# Substitutions in a minibinder against a winged helix-turn-helix regulator

The target is a winged helix-turn-helix transcriptional regulator from Hyphomicrobiales.

Target sequence: MDAKATPGQPEFDAAELDEMSKNARQASDFLKAMSHEHRLMILCLLMQQERTVSELESMLGIRQSNVSQQLQRLRGERLVATRRDGKQVYYILASEEARAVIGVLYDLFCSKLIESCKPASH

Starting binder: SESPEEKALKGIKKMIEEAAKAGDAKKILALLVLLYTVYNFVKENSKDKDLIRKAAKIVDEALTGLEKSKNGGVRNLGIAAREAVNSQ

Modelled complex:
Amino acid sequence: MDAKATPGQPEFDAAELDEMSKNARQASDFLKAMSHEHRLMILCLLMQQERTVSELESMLGIRQSNVSQQLQRLRGERLVATRRDGKQVYYILASEEARAVIGVLYDLFCSKLIESCKPASH
Amino acid sequence: SESPEEKALKGIKKMIEEAAKAGDAKKILALLVLLYTVYNFVKENSKDKDLIRKAAKIVDEALTGLEKSKNGGVRNLGIAAREAVNSQ
């Protein structure tokens, strides 16, 4: 049991603590979902445009089952979403927070990340 | 001489400290993602226990700095980051 401050004050220590706890958990979950090499590379590619699993597999050089596993994790954390176009399922970046993080990382280290995701130069 | 992983973690920690002074929560969050990616890589792939211990110390120092911030947003990010590390 938390030792609560004496109640009756208009300050909302209990409500403020509850909100801070929710925000901390959401941020913690976000950090854990983002902090993996392959997931970061997937998010980087989706920042550029929506893509199918097959496209991601081809661009990353990892097996489709691995890409699908990472996408499932990202979708479960609401960082990506899907849309269907006929037989194709496209993944799209669905989190403004993820977009902001990837944008900052691009600004700091962008040539290495972008070049590793691009085909031969043109 | 320092390993590349140790050097990277120290550099990221310094960038986090600078972003914390500016109160730039989005930049701190991005740098925490990078810090943890390198740290998790070290934990999963290194057989050098000394490197793992040094890496953990650098992460701890970065988080402690955030948790002691007078800026509530920065402090909340530090708390969230600590929870993420502790759940690993």
């Amino acid at each position: 049991m938390d030792a609560k401050a004496t109640p009756g004050q208009p300050e909302f220590d209990a409500a403020e603590l509850d909100e801070m706890s929710k925000n901390a958990r959401q941020a913690s979950d976000f950090l854990k979902a983002m902090s993996h090499e392959h997931r970061l590379m997937i998010l980087c590619l989706l920042m550029q445009q929506e893509r199918t699993v097959s496209e991601l597999e081809s661009m990353l050089g990892i097996r489709q089952s691995n890409v699908s596993q990472q996408l499932q994790r990202l979708r479960g954390e609401r960082l990506v979403a899907t849309r269907r176009d006929g037989k194709q399922v496209y993944y799209i970046l669905a989190s403004e927070e993820a977009r902001a993080v990837i944008g900052v990382l691009y600004d700091l280290f962008c040539s290495k990340l972008i070049e590793s995701c691009k085909p031969a130069s043109h | 001489s320092e390993s590349p992983e140790e050097k990277a973690l120290k550099g990221i920690k310094k960038m986090i400290e600078e972003a914390a002074k500016a109160g730039d929560a989005k930049k701190i969050l991005a740098l925490l993602v990078l810090l943890y990616t390198v740290y998790n890589f070290v934990k999963e792939n290194s057989k050098d226990k000394d490197l793992i211990r040094k890496a953990a110390k650098i992460v701890d120092e970065a988080l402690t700095g955030l948790e002691k911030s007078k800026n509530g947003g920065v402090r909340n990010l530090g708390i969230a980051a600590r929870e993420a590390v502790n759940s690993q």

All structures and outcomes here are computed predictions, with no experimental confirmation.

## Trial 1

Does Tyr36Trp improve the binder's predicted fit to the target?

Result: No, predicted binding worsens sharply. Tyr36, in binder helix 2, only grazes target Leu31 and Ser35. The variant cannot be placed reliably, perhaps because tryptophan is too bulky here. The parent sequence, meaning the best design so far, changes only when a trial improves on it.

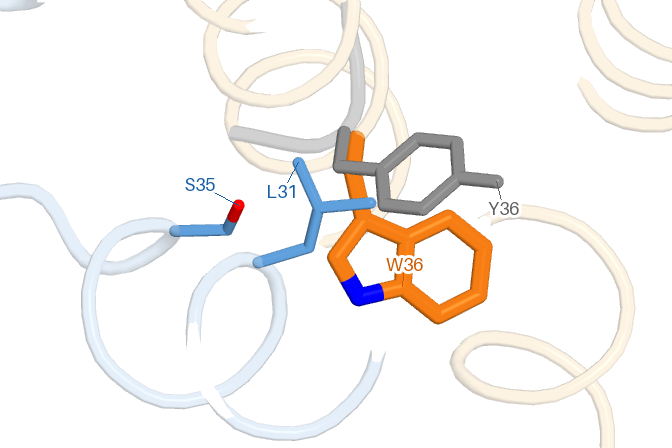
Tyr36Trp overlaid on the parent pose near target Leu31 and Ser35, with the old side chain gray, the new orange and target residues blue. Only one of the repeated predictions is pictured each time, with dashes for its possible hydrogen bonds; the text counts only contacts that most of the models share.

## Trial 2

Do Val33Phe, Ala80Ile and Glu83Asp together weaken or strengthen the modelled grip?

Result: They weaken it greatly. Val33 nestles against target Met34, Leu40 and Val101, while Ala80 and Glu83, in helix 4, meet target Ala24 and Ser28 respectively. No dependable pose remains. Enlarging two small contact residues may cause crowding, but no substitution is tested alone.

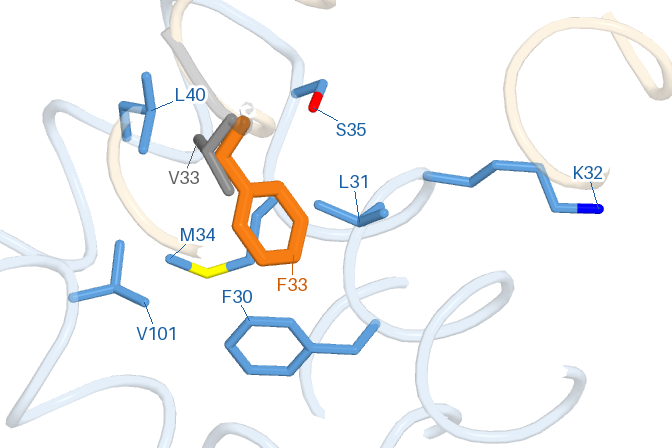
Val33Phe overlaid on the parent pose, near target Met34, Leu40 and Val101.

## Trial 3

Say whether Ile28Val with Lys47Asp raises predicted binding.

Result: It does, and this becomes the parent sequence. Neither position 28, in helix 2, nor position 47, in a loop, touches the target consistently before or after, so contacts do not explain the gain.

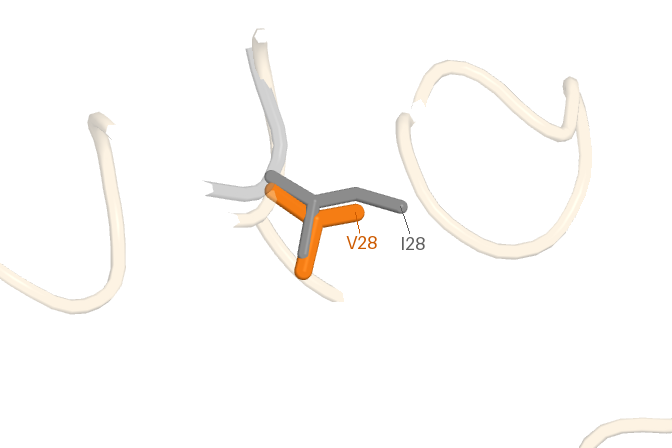
Ile28Val, with no target residue close enough to draw.

## Trial 4

What would you expect Phe41Glu to do to binding strength, if anything?

Result: Probably nothing, as the prediction hardly moves. Phe41, in helix 2, only brushes target Glu37. Its replacement brings like charges together without evident cost, suggesting a tolerant position. The parent sequence stays.

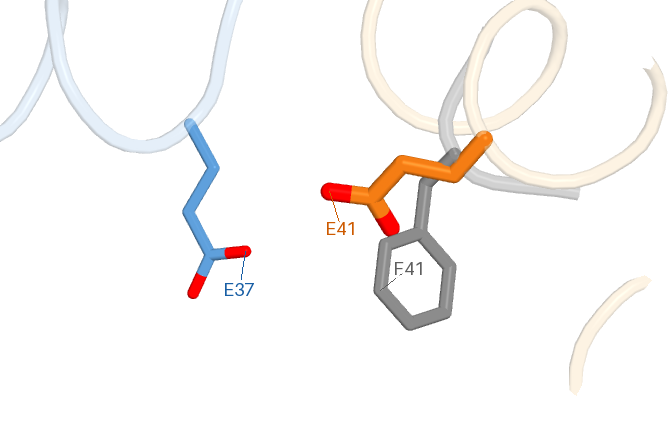
Phe41Glu beside target Glu37.

## Trial 5

Do Ala30Ile, Leu32Phe and Leu34Met improve modelled complementarity?

Result: No, predicted binding is far worse. In helix 2, Ala30 sits against target Val101 and Val104, Leu34 lies on target Leu105 and Phe109, and Leu32 skims target Leu31. The variant finds no clear placement. These hydrophobic replacements may have unsuitable shapes, though their effects cannot be separated.

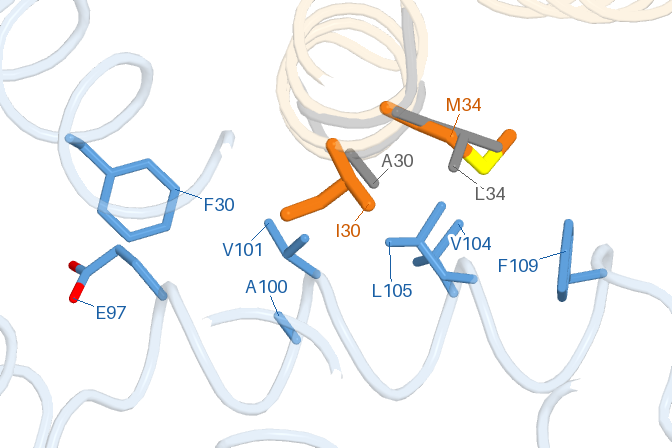
Leu34Met and Ala30Ile overlaid on the parent pose, near target Val101, Val104, Leu105 and Phe109.

## Trial 6

Do Thr37Glu and Asn40His loosen or tighten the predicted grip?

Result: They loosen it severely. Binder Thr37 fits against target Ser35, His36, Glu37 and Leu40, and Asn40 hydrogen-bonds to the backbone of target Ser35. The pose becomes uncertain. Repulsion from target Glu37 or loss of that hydrogen bond could contribute.

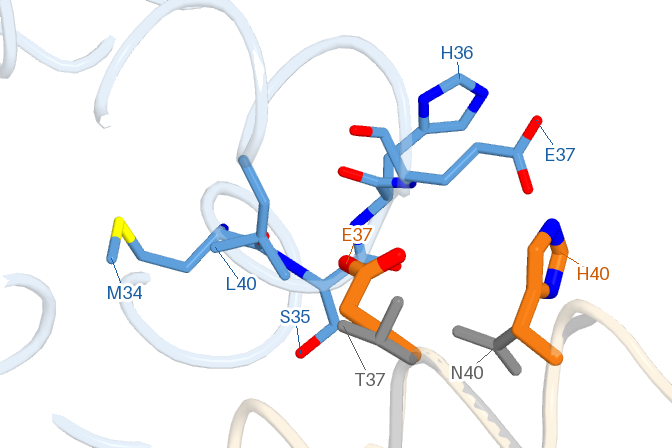
Thr37Glu and Asn40His overlaid on the parent pose, near target Ser35, His36, Glu37 and Leu40.

## Trial 7

Say whether Tyr36Ala raises computed binding.

Result: It doesn't; it lowers it steeply. In the current parent sequence, Tyr36 rests against target Lys32 and Ser35, whereas the alanine variant has no trustworthy pose. Since tryptophan also fares badly, the position may need an intermediate size.

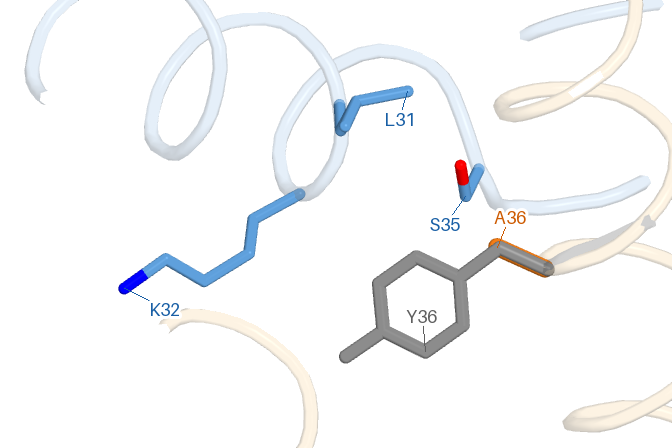
Tyr36Ala overlaid on the parent pose, near target Leu31, Lys32 and Ser35.

## Trial 8

What would you expect Ala84Ile to do to binding?

Result: Probably weaken it greatly. Ala84, in helix 4, lies close against target Ser28 and Lys32. With isoleucine the binder does not settle convincingly, suggesting too little room for a branched side chain.

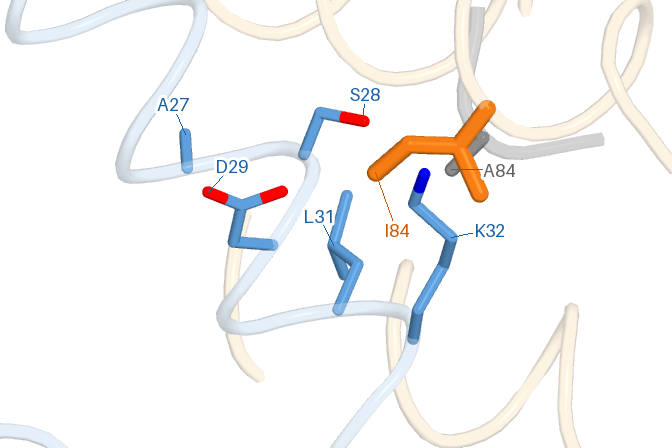
Ala84Ile overlaid on the parent pose, near target Ser28 and Lys32.

## Trial 9

Do Asn76Ser, Glu83Gln and Gln88Leu improve the predicted fit?

Result: No, modelled binding worsens. In helix 4, Gln83 contacts target Ser28 more fully than glutamate does, but Ser76 loses asparagine's light touch on target Ala24. In the tail, Leu88 loses glutamine's faint contact with target Lys32. These losses, or the removed negative charge, may outweigh the added packing.

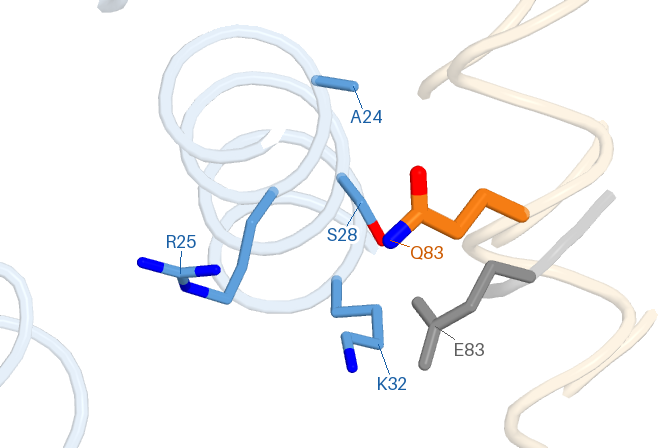
Glu83Gln near target Arg25, Ser28 and Lys32.

## Trial 10

Does Leu32Tyr weaken or strengthen the computed grip?

Result: It weakens it drastically. Binder Leu32 makes only glancing contact with target Leu31, which hardly explains why the pose becomes unreliable. Phenylalanine here also features in a large loss, so an aromatic ring may disturb the binder's own packing.

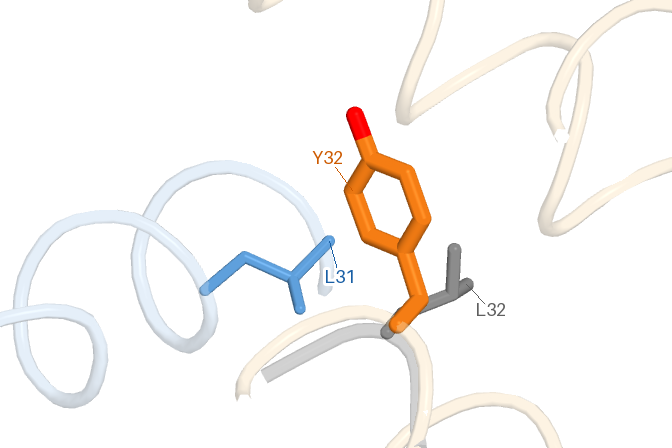
Leu32Tyr overlaid on the parent pose, beside target Leu31.

## Trial 11

Say whether Lys27Arg, Leu29Phe and Leu31Phe raise predicted binding.

Result: They don't; they lower it sharply. In helix 2, binder Lys27 and Leu31 lean on target Leu108, while Leu29 meets target Phe30, Leu31 and Val101. No credible pose emerges. Rigid rings may overfill this hydrophobic patch, but no single substitution can be blamed.

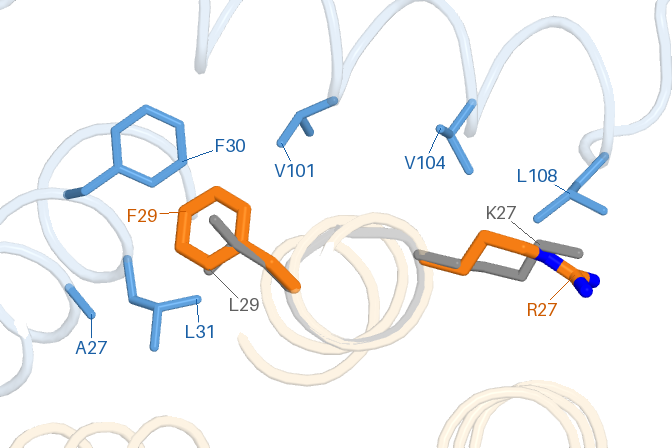
Leu29Phe and Lys27Arg overlaid on the parent pose, near target Phe30, Leu31, Val101 and Leu108.

## Trial 12

What would you expect Tyr36Leu to do to binding strength?

Result: Probably strengthen it greatly, and this becomes the parent sequence. Tyrosine's packing against target Lys32 and Ser35 gives way to light contact with target Leu31 and Ser35. Elsewhere, binder Met15 gains contact with target Leu108, and Ala84 loses its packing against target Ser28. Leucine may let the helix seat better by being slimmer than tyrosine or tryptophan while filling space that alanine leaves empty.

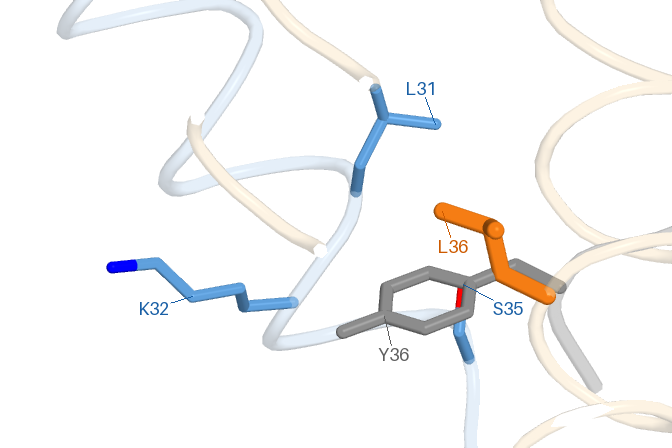
Tyr36Leu near target Leu31, Lys32 and Ser35.

## Trial 13

Do Met15Tyr and Thr37Asn improve modelled complementarity?

Result: No, predicted binding falls a long way. Met15, in helix 1, reaches target Leu108 and Phe109, and Thr37 lies against target Ser35, His36, Glu37 and Leu40. The variant's placement is unresolved. Both replacements of Thr37 accompany large losses, hinting that its compact shape matters, though neither is tested alone.

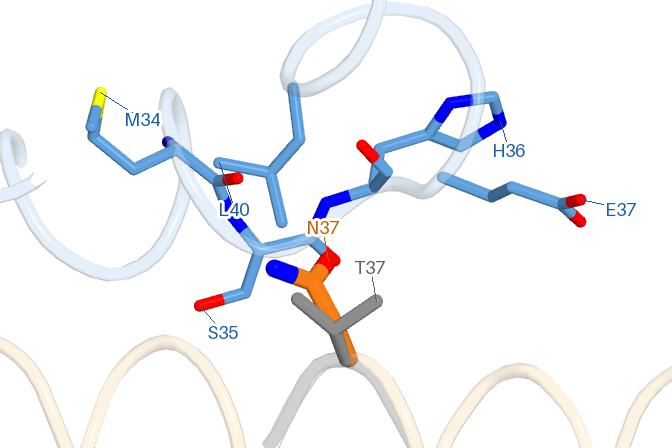
Thr37Asn overlaid on the parent pose, near target Ser35, His36, Glu37 and Leu40.

## Trial 14

Do Leu77His and Ala80Gly weaken or strengthen the predicted grip?

Result: They weaken it greatly. In helix 4, Leu77 grazes target Ala27, and Ala80 tucks against target Ala24, Ala27 and Ser28. No well-defined pose survives. Glycine removes a methyl group and tends to loosen helices, while histidine adds polarity; either could be responsible.

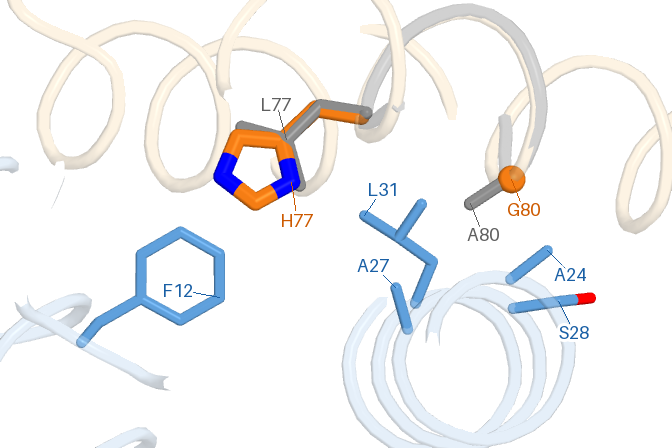
Ala80Gly and Leu77His overlaid on the parent pose, near target Ala24, Ala27 and Ser28.

## Trial 15

Say whether Glu5Pro, Val38His and Lys49Pro raise computed binding.

Result: They do, giving a new parent sequence. These positions, in helices 1, 2 and 3 respectively, have no lasting target contact before or after. Binder Met15 even loses contact with target Leu108, and Val33 loses a backbone hydrogen bond to target Ser35. Contacts leave the gain unexplained, though prolines can stabilize the start of a helix.

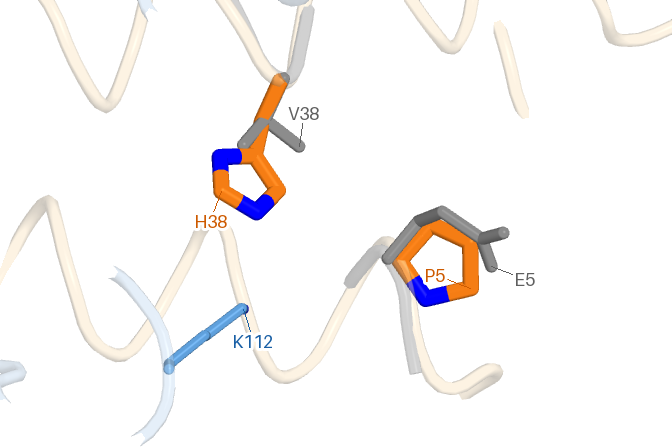
Val38His and Glu5Pro, with target Lys112.

## Trial 16

What would you expect Leu29Arg, Leu34Trp and Asn40Arg to do to binding?

Result: Probably weaken it severely. Leu29 contacts target Phe30, Leu31 and Val101, Leu34 covers target Leu105 and Phe109, and Asn40 hydrogen-bonds to the backbone of target Ser35. The variant has no reliable pose. Buried charge, extra bulk and a lost hydrogen bond are all plausible causes.

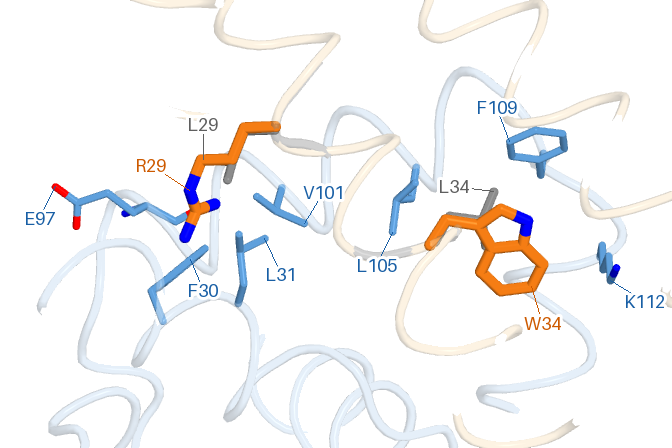
Leu29Arg and Leu34Trp overlaid on the parent pose, near target Phe30, Val101, Leu105 and Phe109.

## What the predictions favor

The best design comes from trial 15 and carries Glu5Pro, Ile28Val, Tyr36Leu, Val38His, Lys47Asp and Lys49Pro. It is predicted to bind far better than the starting binder, with a confidently modelled interface.

Final binder: SESPPEKALKGIKKMIEEAAKAGDAKKVLALLVLLLTHYNFVKENSDDPDLIRKAAKIVDEALTGLEKSKNGGVRNLGIAAREAVNSQ

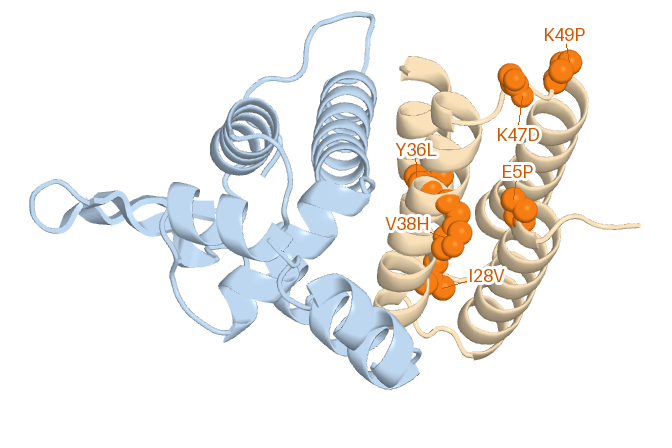
The final complex, with the target pale blue, the binder pale orange and the substituted side chains as orange spheres.

The predictions favor aliphatic side chains along binder helix 2. Leu29, Ala30, Leu31, Val33 and Leu34 cover the hydrophobic surface formed by target Phe30, Leu31, Met34, Leu40, Val101, Val104, Leu105, Leu108 and Phe109. Binder position 36 does best with leucine. Beside it, compact, polar Thr37 and Asn40 suit the target's Ser35 loop, though the evidence for these two and the hydrophobic cluster comes from combined substitutions.

In helix 4, the predictions favor small Ala80 and Ala84 against the target helix bearing Ala27, Ser28 and Lys32. Polar residues complete this face: Glu83 forms a salt bridge with target Arg25 and a hydrogen bond to target Ser28, and Ser87 hydrogen-bonds to target Lys32.

The predictions argue against tryptophan or alanine at binder position 36, tyrosine at 32 and isoleucine at 84. Less conclusively, they discourage added bulk or charge in the hydrophobic cluster and replacement of Thr37, Asn40 or Ala80.